The target is a WYL domain-containing protein from Clostridiaceae, possibly just one domain of it: MYPQDYRRPCEVISYYKEGKVYPLKFRFYSVENAAYYVYEVEKIYYVLEEHSNGLTEKTFFVRGKRKRLKERHALYLDPRHKSWWILT

The starting binder is a nanobody: QVQLVESGGGVVQPGRSLRLSCAASGFTLGKYSMGWYRQAPGKQRELVAYIFPGDFDTRYADSVKGRFTISRDNSKNTMYLQMNSLKPEDTAVYYCARLPLGLSGSNYWGQGTQVTVSS

Modelled complex:
């Protein structure tokens, strides 16, 4: 059972190269702080892929920059809905 | 086939330490998110510690922060939980798990190892 508390929908600006997607910027809404937190992707450490039933799930392990802060985040791309989630 | 085998549990006095091991086979442990969970009698299984791929980051339940350390040794395909300053409330069966990539799928679980902390 997953702690549902660490999964939040997010919005990602990405680019495509040779059929592959790469995140550039992302944001999510903090209910606690009533604000959007906006990050630029500075580094992608890892991409984890799994293929099943003709669909490809991806998680990008990134360093994001927000103002003066650098934070590690995991960005999940759900292939069924073409939606992004923060798992961190 | 994915297998996870825990070891290192035992009976110890409060304040002592134990190190749990989780030997993985059938996959490269360092490429997946992995966790330690525990279940005390009559309680729900709870997350204790969590490690992301490539030593990206680690997370801990508030009840174990500062006392427990999750780590892995990729050369042995093994994950560890160093448990210091053990308390009676840490008594539980401890399970290692491989977490699925995202919103779908289920954990792969080990069989568990008993940790008992009693005076």

The site is mostly a surface of target strands, together with the target's N-terminal loop. From the binder's CDR2 loop, Phe52, Pro53 and Phe56 gather around target Phe61. From CDR3, Leu101 lies across target Leu48, Glu50, Glu57 and Thr59, while Leu103 meets target Arg7, Tyr76 and Trp85. Numbering runs sequentially along each chain, not by an antibody scheme.

All structures and outcomes here are computed, not measured. Each candidate is made from the best design so far, called the baseline, and is compared with it.

Assuming a candidate changing arginine 59 to glycine were built, would it beat the baseline? Probably not; it is predicted to fall short. Binder Arg59, in CDR2, only grazes target Arg72 and Thr88, yet without it the binder cannot be placed reliably. Such light contact hardly explains the loss, though glycine may also loosen the backbone.

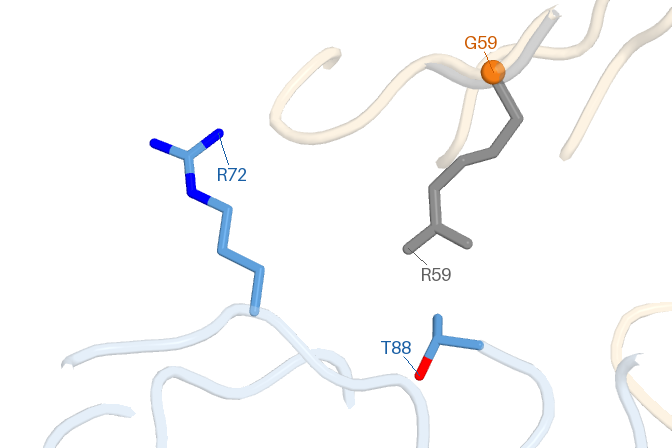
Arginine 59 to glycine, overlaid on the baseline pose near target Arg72 and Thr88, with the old side chain gray, the new residue orange and the target blue. Each close-up shows one of several predicted models, with close polar atoms joined by dashes; the text follows the consensus of the predictions, so the two can differ.

Would changing proline 53 to tyrosine and proline 100 to isoleucine strengthen the binder's grip? No, the predicted grip weakens. Binder Pro53 rests against target Tyr46 and Phe61, and binder Pro100 against target Tyr2, while the candidate has no dependable pose. The rigid prolines may help shape their loops, but neither substitution can be blamed alone.

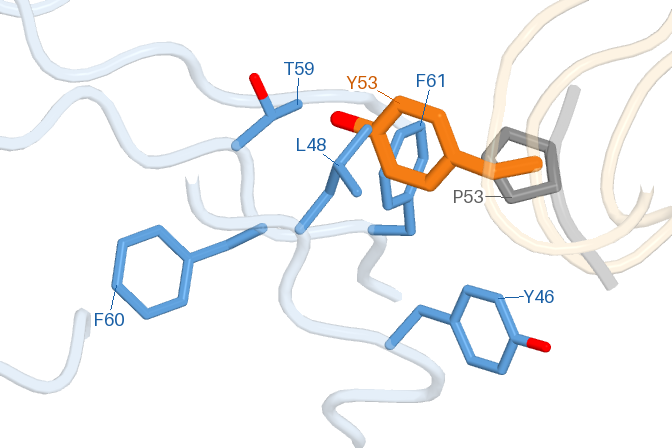
Proline 53 to tyrosine, overlaid on the baseline pose near target Tyr46, Leu48 and Phe61.

Does leucine 101 to tyrosine represent an improvement? No; computed binding is about the same. The tyrosine keeps leucine's contacts, adds target Glu49, and hydrogen-bonds to the backbone of target Leu48, Glu49 and Thr59. A ring evidently fits, but the extra contacts bring no clear gain, and leucine stays.

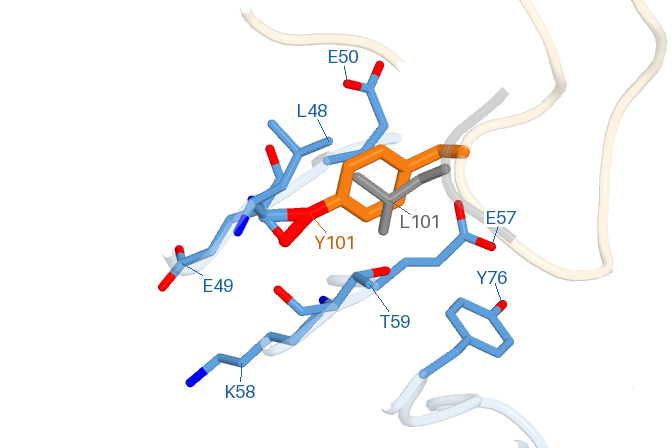
Leucine 101 to tyrosine, beside target Leu48, Glu49, Glu50 and Thr59.

If glycine 102 were changed to aspartate, would the candidate outdo the baseline? Probably not; it is expected to bind less well. The backbone of binder Gly102 hydrogen-bonds to target Arg7, whereas the candidate's placement is uncertain. Aspartate may crowd the loop or be repelled by nearby target Glu50 and Glu57.

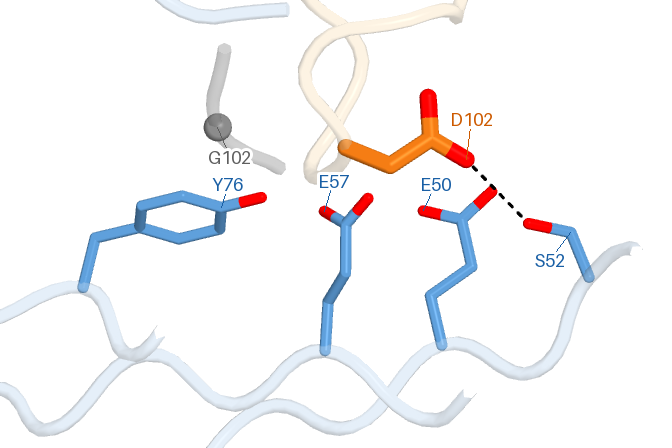
Glycine 102 to aspartate, near target Glu50, Ser52, Glu57 and Tyr76.

Would phenylalanine 52 to arginine tighten the hold on the target? No, predicted binding stays roughly where it was. Arginine preserves the packing against target Phe61 and Thr88 and adds a hydrogen bond to the backbone of target Leu87. Its long hydrocarbon stem may stand in for the ring. The baseline keeps phenylalanine.

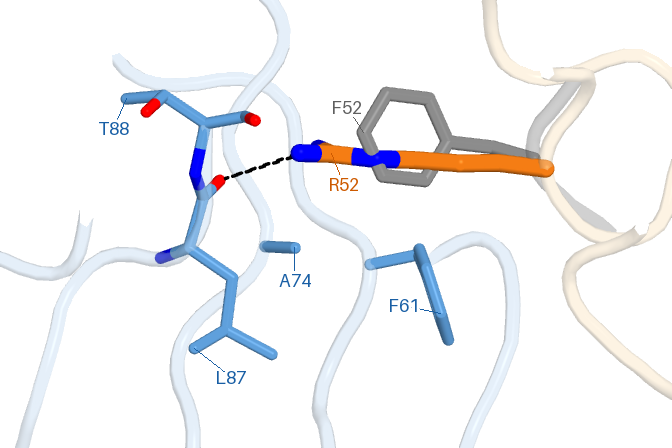
Phenylalanine 52 to arginine, among target Phe61, Ala74, Leu87 and Thr88.

Is serine 33 to isoleucine an improvement? Yes, predicted binding improves, and this candidate becomes the baseline. Binder Ser33, in CDR1, makes no lasting contact, but isoleucine reaches target Phe61, plausibly extending the hydrophobic cluster there. Elsewhere, binder Arg59 and Gly102 gain hydrogen bonds to target Thr88 and Glu57 respectively. Binder Phe52 leaves target Thr88, and binder Ser104 loses its bond to target Glu57.

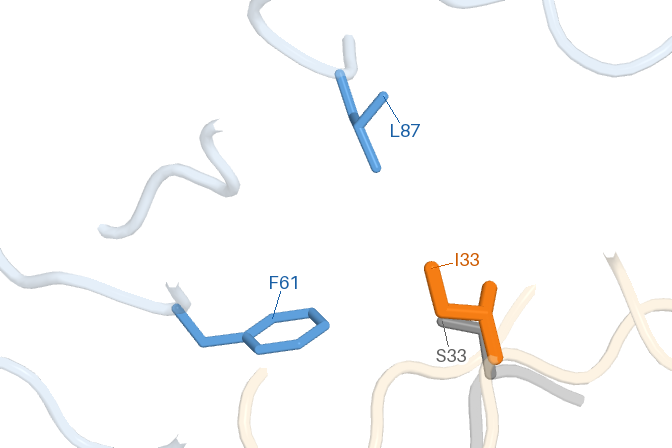
Serine 33 to isoleucine, beside target Phe61 and Leu87.

Assuming a candidate with phenylalanine 52 to tyrosine were made, would it surpass this baseline? Probably not; its modelled binding is poorer. Binder Phe52 now sits against target Phe61 and Ala74, and tyrosine yields no trustworthy arrangement. Since arginine is tolerated in the earlier baseline, polarity alone is an unlikely cause. The rigid ring may hold its hydroxyl where there is no room or partner for it.

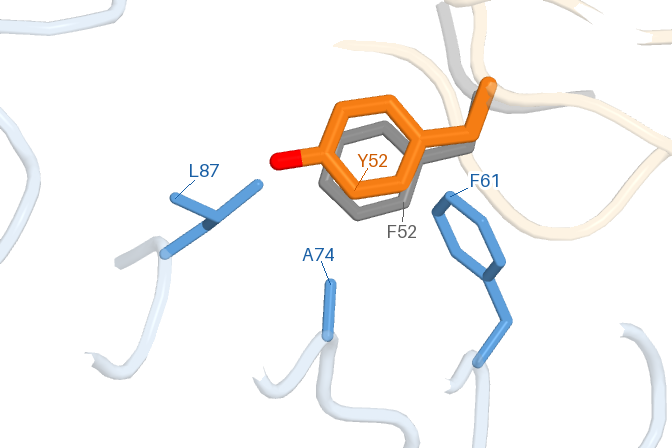
Phenylalanine 52 to tyrosine, near target Phe61, Ala74 and Leu87.

Would phenylalanine 52 to leucine strengthen the grip? No, the computed grip hardly changes, so phenylalanine remains. Leucine keeps target Phe61 but loses Ala74. Gains and losses elsewhere may cancel: binder Tyr50 picks up target Thr88, for example, while binder Ile33 gives up target Phe61.

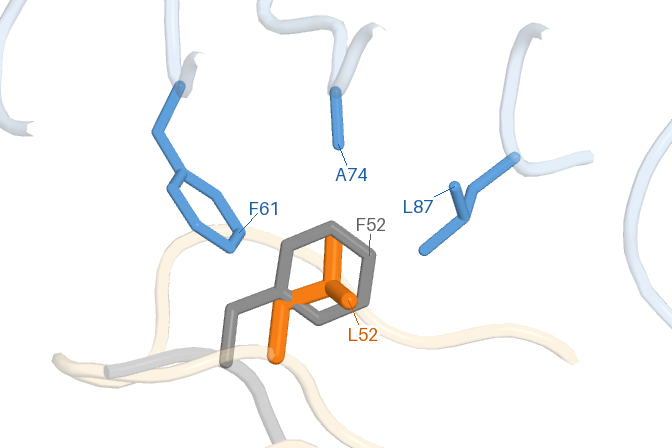
Phenylalanine 52 to leucine, near target Phe61, Ala74 and Leu87.

Does pairing phenylalanine 56 to tyrosine with leucine 103 to tyrosine improve the design? No, it is a large predicted regression, with no reliable pose. Binder Phe56 nestles among target Tyr45, Phe61, Val62, Arg72 and His73, with a backbone hydrogen bond to that arginine. Binder Leu103 now only brushes target Glu57, Tyr76 and Asp78. Disturbing the snug Phe56 site is a plausible cause, but the two effects cannot be separated.

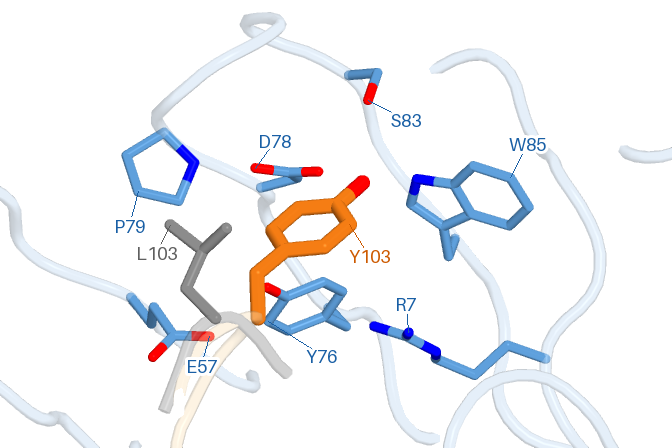
Leucine 103 to tyrosine, overlaid on the baseline pose near target Arg7, Tyr76, Asp78 and Trp85.

Were arginine 59 changed to aspartate, would the candidate beat the baseline? Probably not; it is predicted to fall far short. Binder Arg59 now hydrogen-bonds to the backbone of target Arg72, Leu87 and Thr88, while the candidate finds no convincing placement. Aspartate is short and cannot donate bonds to carbonyl oxygens. Together with the glycine result, this suggests that arginine's reach and donor groups matter.

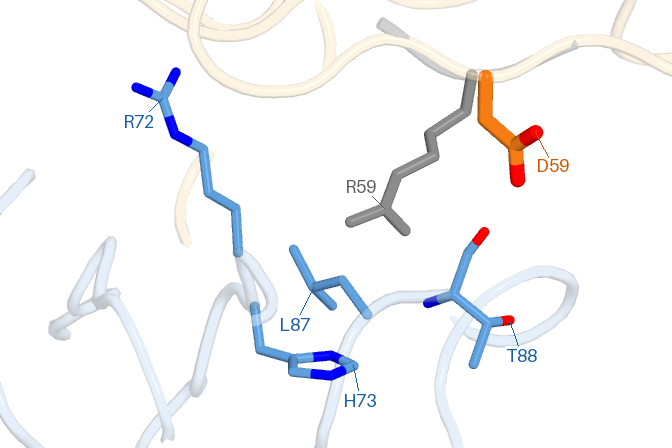
Arginine 59 to aspartate, overlaid on the baseline pose near target Arg72, Leu87 and Thr88.

Would phenylalanine 56 to tryptophan give a firmer hold? No, the modelled hold is weaker. Phenylalanine's close fit against target Tyr45, Phe61 and their neighbors gives way to an uncertain pose. Tryptophan is also aromatic, but its double ring is probably too large or differently shaped for the space.

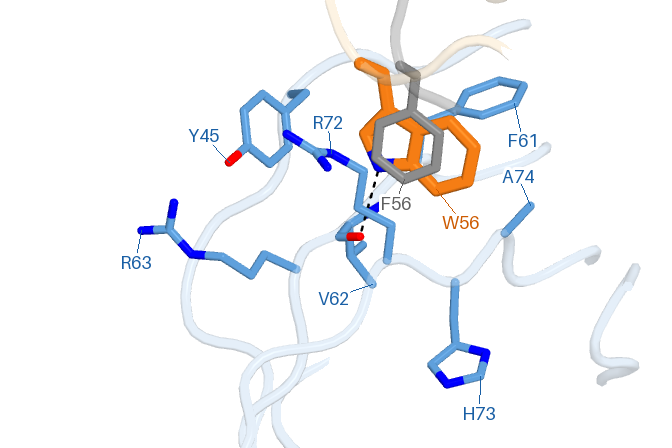
Phenylalanine 56 to tryptophan, among target Tyr45, Phe61, Val62, Arg72 and His73.

Does leucine 103 to phenylalanine, together with asparagine 107 to isoleucine, represent an improvement? Yes, a predicted improvement, and both substitutions enter the baseline. Where leucine makes only glancing contact, binder Phe103 lies against target Arg7, Tyr76 and Trp85, and its backbone hydrogen-bonds to target Glu57 and Tyr76. An arginine and two aromatic residues are natural partners for a ring. Binder Asn107 skims target Tyr2, while Ile107 has no consistent partner, so the contacts point to position 103, though this pair alone cannot prove it.

Elsewhere, binder Tyr50 gains target Thr88, and binder Pro53 reaches target Leu48 while trading its packing against target Tyr46 for a hydrogen bond. Binder Ile33 leaves target Phe61, and binder Arg59 loses its bond to target Thr88.

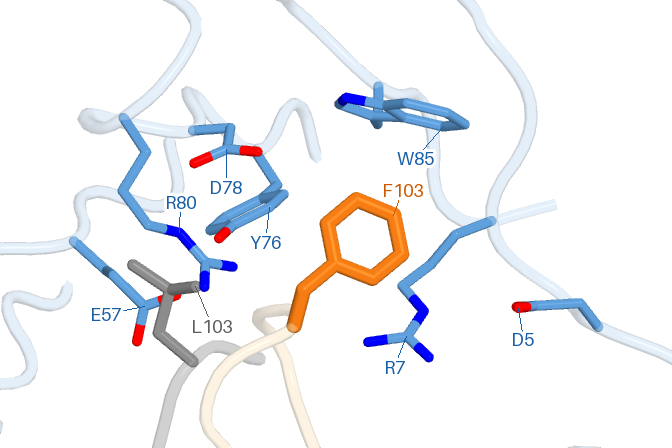
Leucine 103 to phenylalanine, among target Arg7, Glu57, Tyr76 and Trp85.

Assuming a candidate combined phenylalanine 56 to leucine with glycine 102 to valine, would it outdo the baseline? Probably not; it is expected to bind far worse, and its position on the target is unresolved. Leucine may underfill the space beside target Tyr45 and Phe61, and valine may distort the backbone that bonds to target Arg7. Either or both could be responsible.

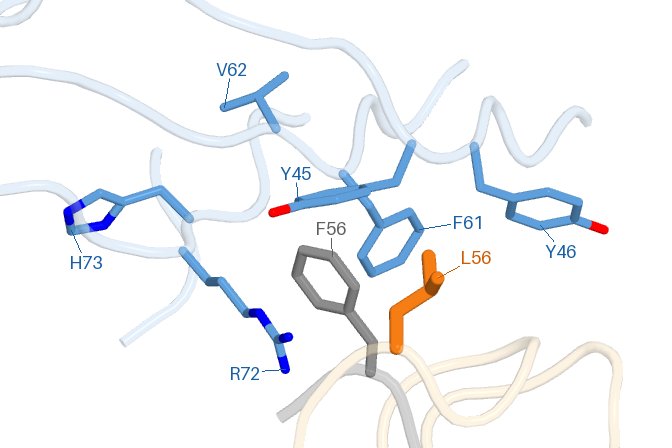
Phenylalanine 56 to leucine, among target Tyr45, Phe61, Val62 and Arg72.

Would isoleucine 107 to threonine strengthen the grip? No, predicted binding stays about level, and isoleucine is kept. Neither residue engages the target steadily. This indifference supports the inference that binder Phe103 drives the earlier gain.

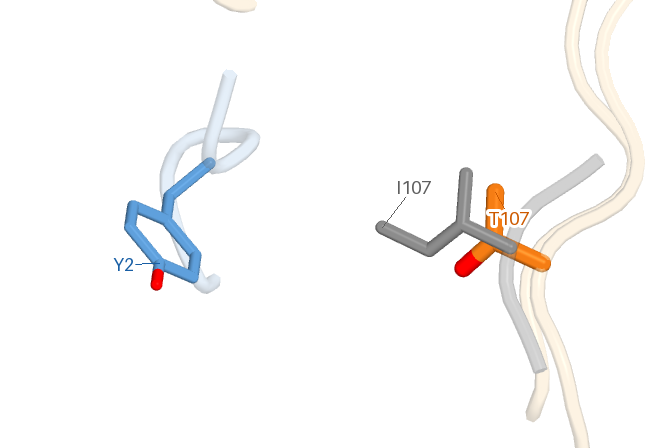
Isoleucine 107 to threonine, with target Tyr2.

Is isoleucine 33 to leucine an improvement? Yes, computed binding is better, and the candidate becomes the baseline. Binder Ile33 by now has only faint contact with target Tyr6 and Leu87, whereas leucine settles against Tyr6. Branching farther from the backbone may help it meet that ring. Binder Leu101 also gains target Phe61, and the backbone of binder Gly102 bonds to target Glu50.

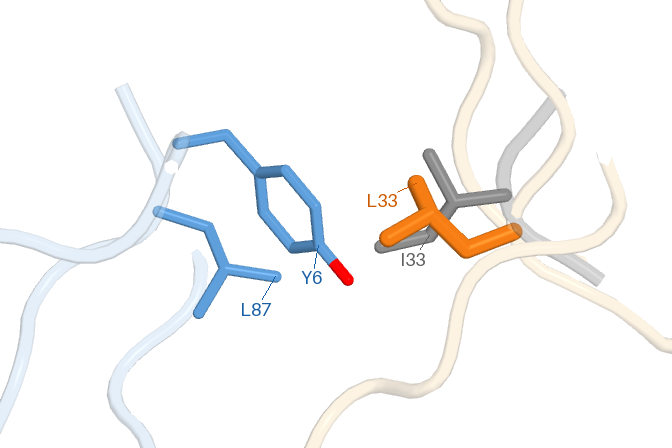
Isoleucine 33 to leucine, beside target Tyr6 and Leu87.

If lysine 31 were changed to asparagine, would the candidate beat this baseline? Probably not; they are predicted to be even, so lysine stays. Neither side chain at this CDR1 position holds a target contact. Binder Leu101 loses its packing against target Glu50, at no evident cost.

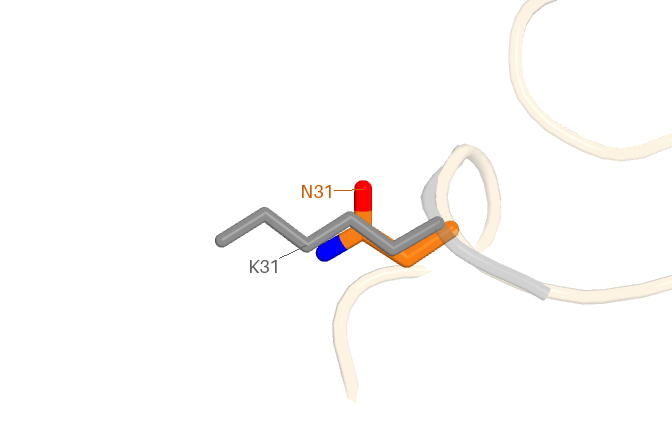
Lysine 31 to asparagine, with no target residue close enough to draw.

Would leucine 101 to arginine tighten the binder's hold? No, the predicted hold loosens. Arginine keeps target Leu48 and Thr59, hydrogen-bonds to the latter and reaches target Leu87, but gives up target Glu50 and Phe61. Binder Leu47, Phe56 and Gly102 also lose contacts. Given that tyrosine is tolerated earlier, this position seems to prefer uncharged bulk, despite the glutamates nearby.

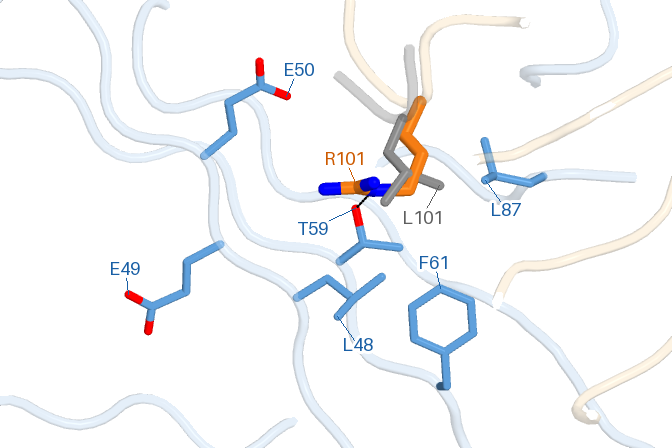
Leucine 101 to arginine, near target Leu48, Glu50, Thr59, Phe61 and Leu87.

Does tyrosine 50 to threonine represent an improvement? No; modelled binding is neither better nor worse, and tyrosine stays. Binder Tyr50 leans on target Tyr6 and Thr88 and bonds to the backbone of target Leu87 and Thr88, while threonine scarcely reaches Thr88. New contacts from binder framework residues Arg45 and Leu47 to the target's loop at Pro3 and Gln4 may compensate.

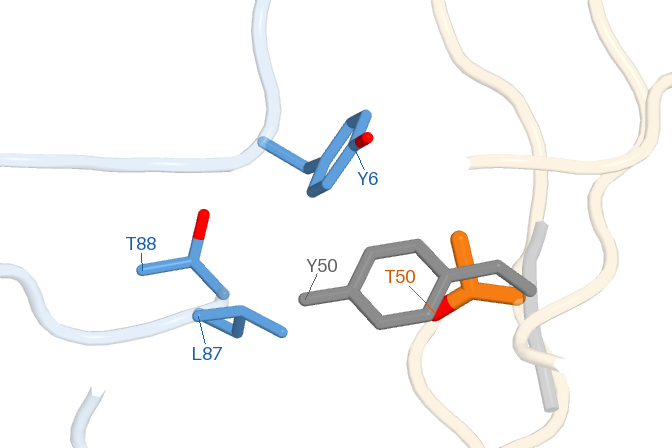
Tyrosine 50 to threonine, near target Tyr6, Leu87 and Thr88.

The best design overall, predicted to bind far better than the start, changes serine 33 to leucine, leucine 103 to phenylalanine and asparagine 107 to isoleucine: QVQLVESGGGVVQPGRSLRLSCAASGFTLGKYLMGWYRQAPGKQRELVAYIFPGDFDTRYADSVKGRFTISRDNSKNTMYLQMNSLKPEDTAVYYCARLPLGFSGSIYWGQGTQVTVSS

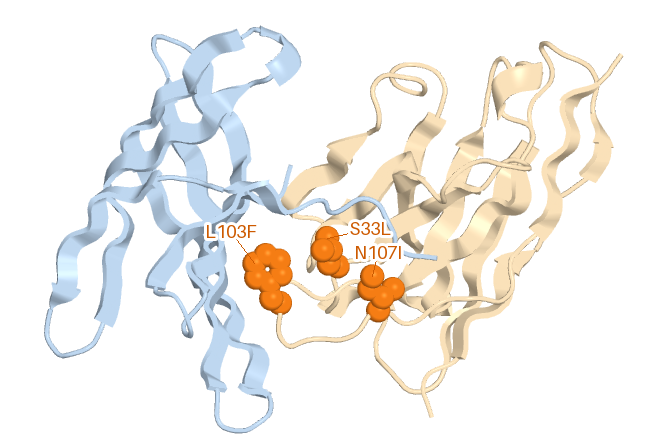
The whole final complex, with the target pale blue, the binder pale orange and the side chains that differ from the start as orange spheres.

For this target, the predictions favor a binder that surrounds target Phe61 with hydrophobic side chains, here binder Phe52, Pro53, Phe56 and Leu101. They favor phenylalanine at binder position 56, while position 52 also accepts leucine or arginine and position 101 accepts tyrosine. Beyond that cluster, they favor leucine at binder position 33 against target Tyr6 and, by inference, phenylalanine at 103 against target Arg7, Tyr76 and Trp85. Binder Arg59 and Gly102 are worth keeping, apparently for a long hydrogen-bond donor and an unobstructed backbone. The single substitutions tried at binder positions 31, 50 and 107 make little difference.

The predictions disfavor, in the binder, tyrosine at 52, tryptophan at 56, glycine or aspartate at 59, arginine at 101 and aspartate at 102. They also disfavor the paired replacement of Pro53 and Pro100, and both of the pairs that replace Phe56.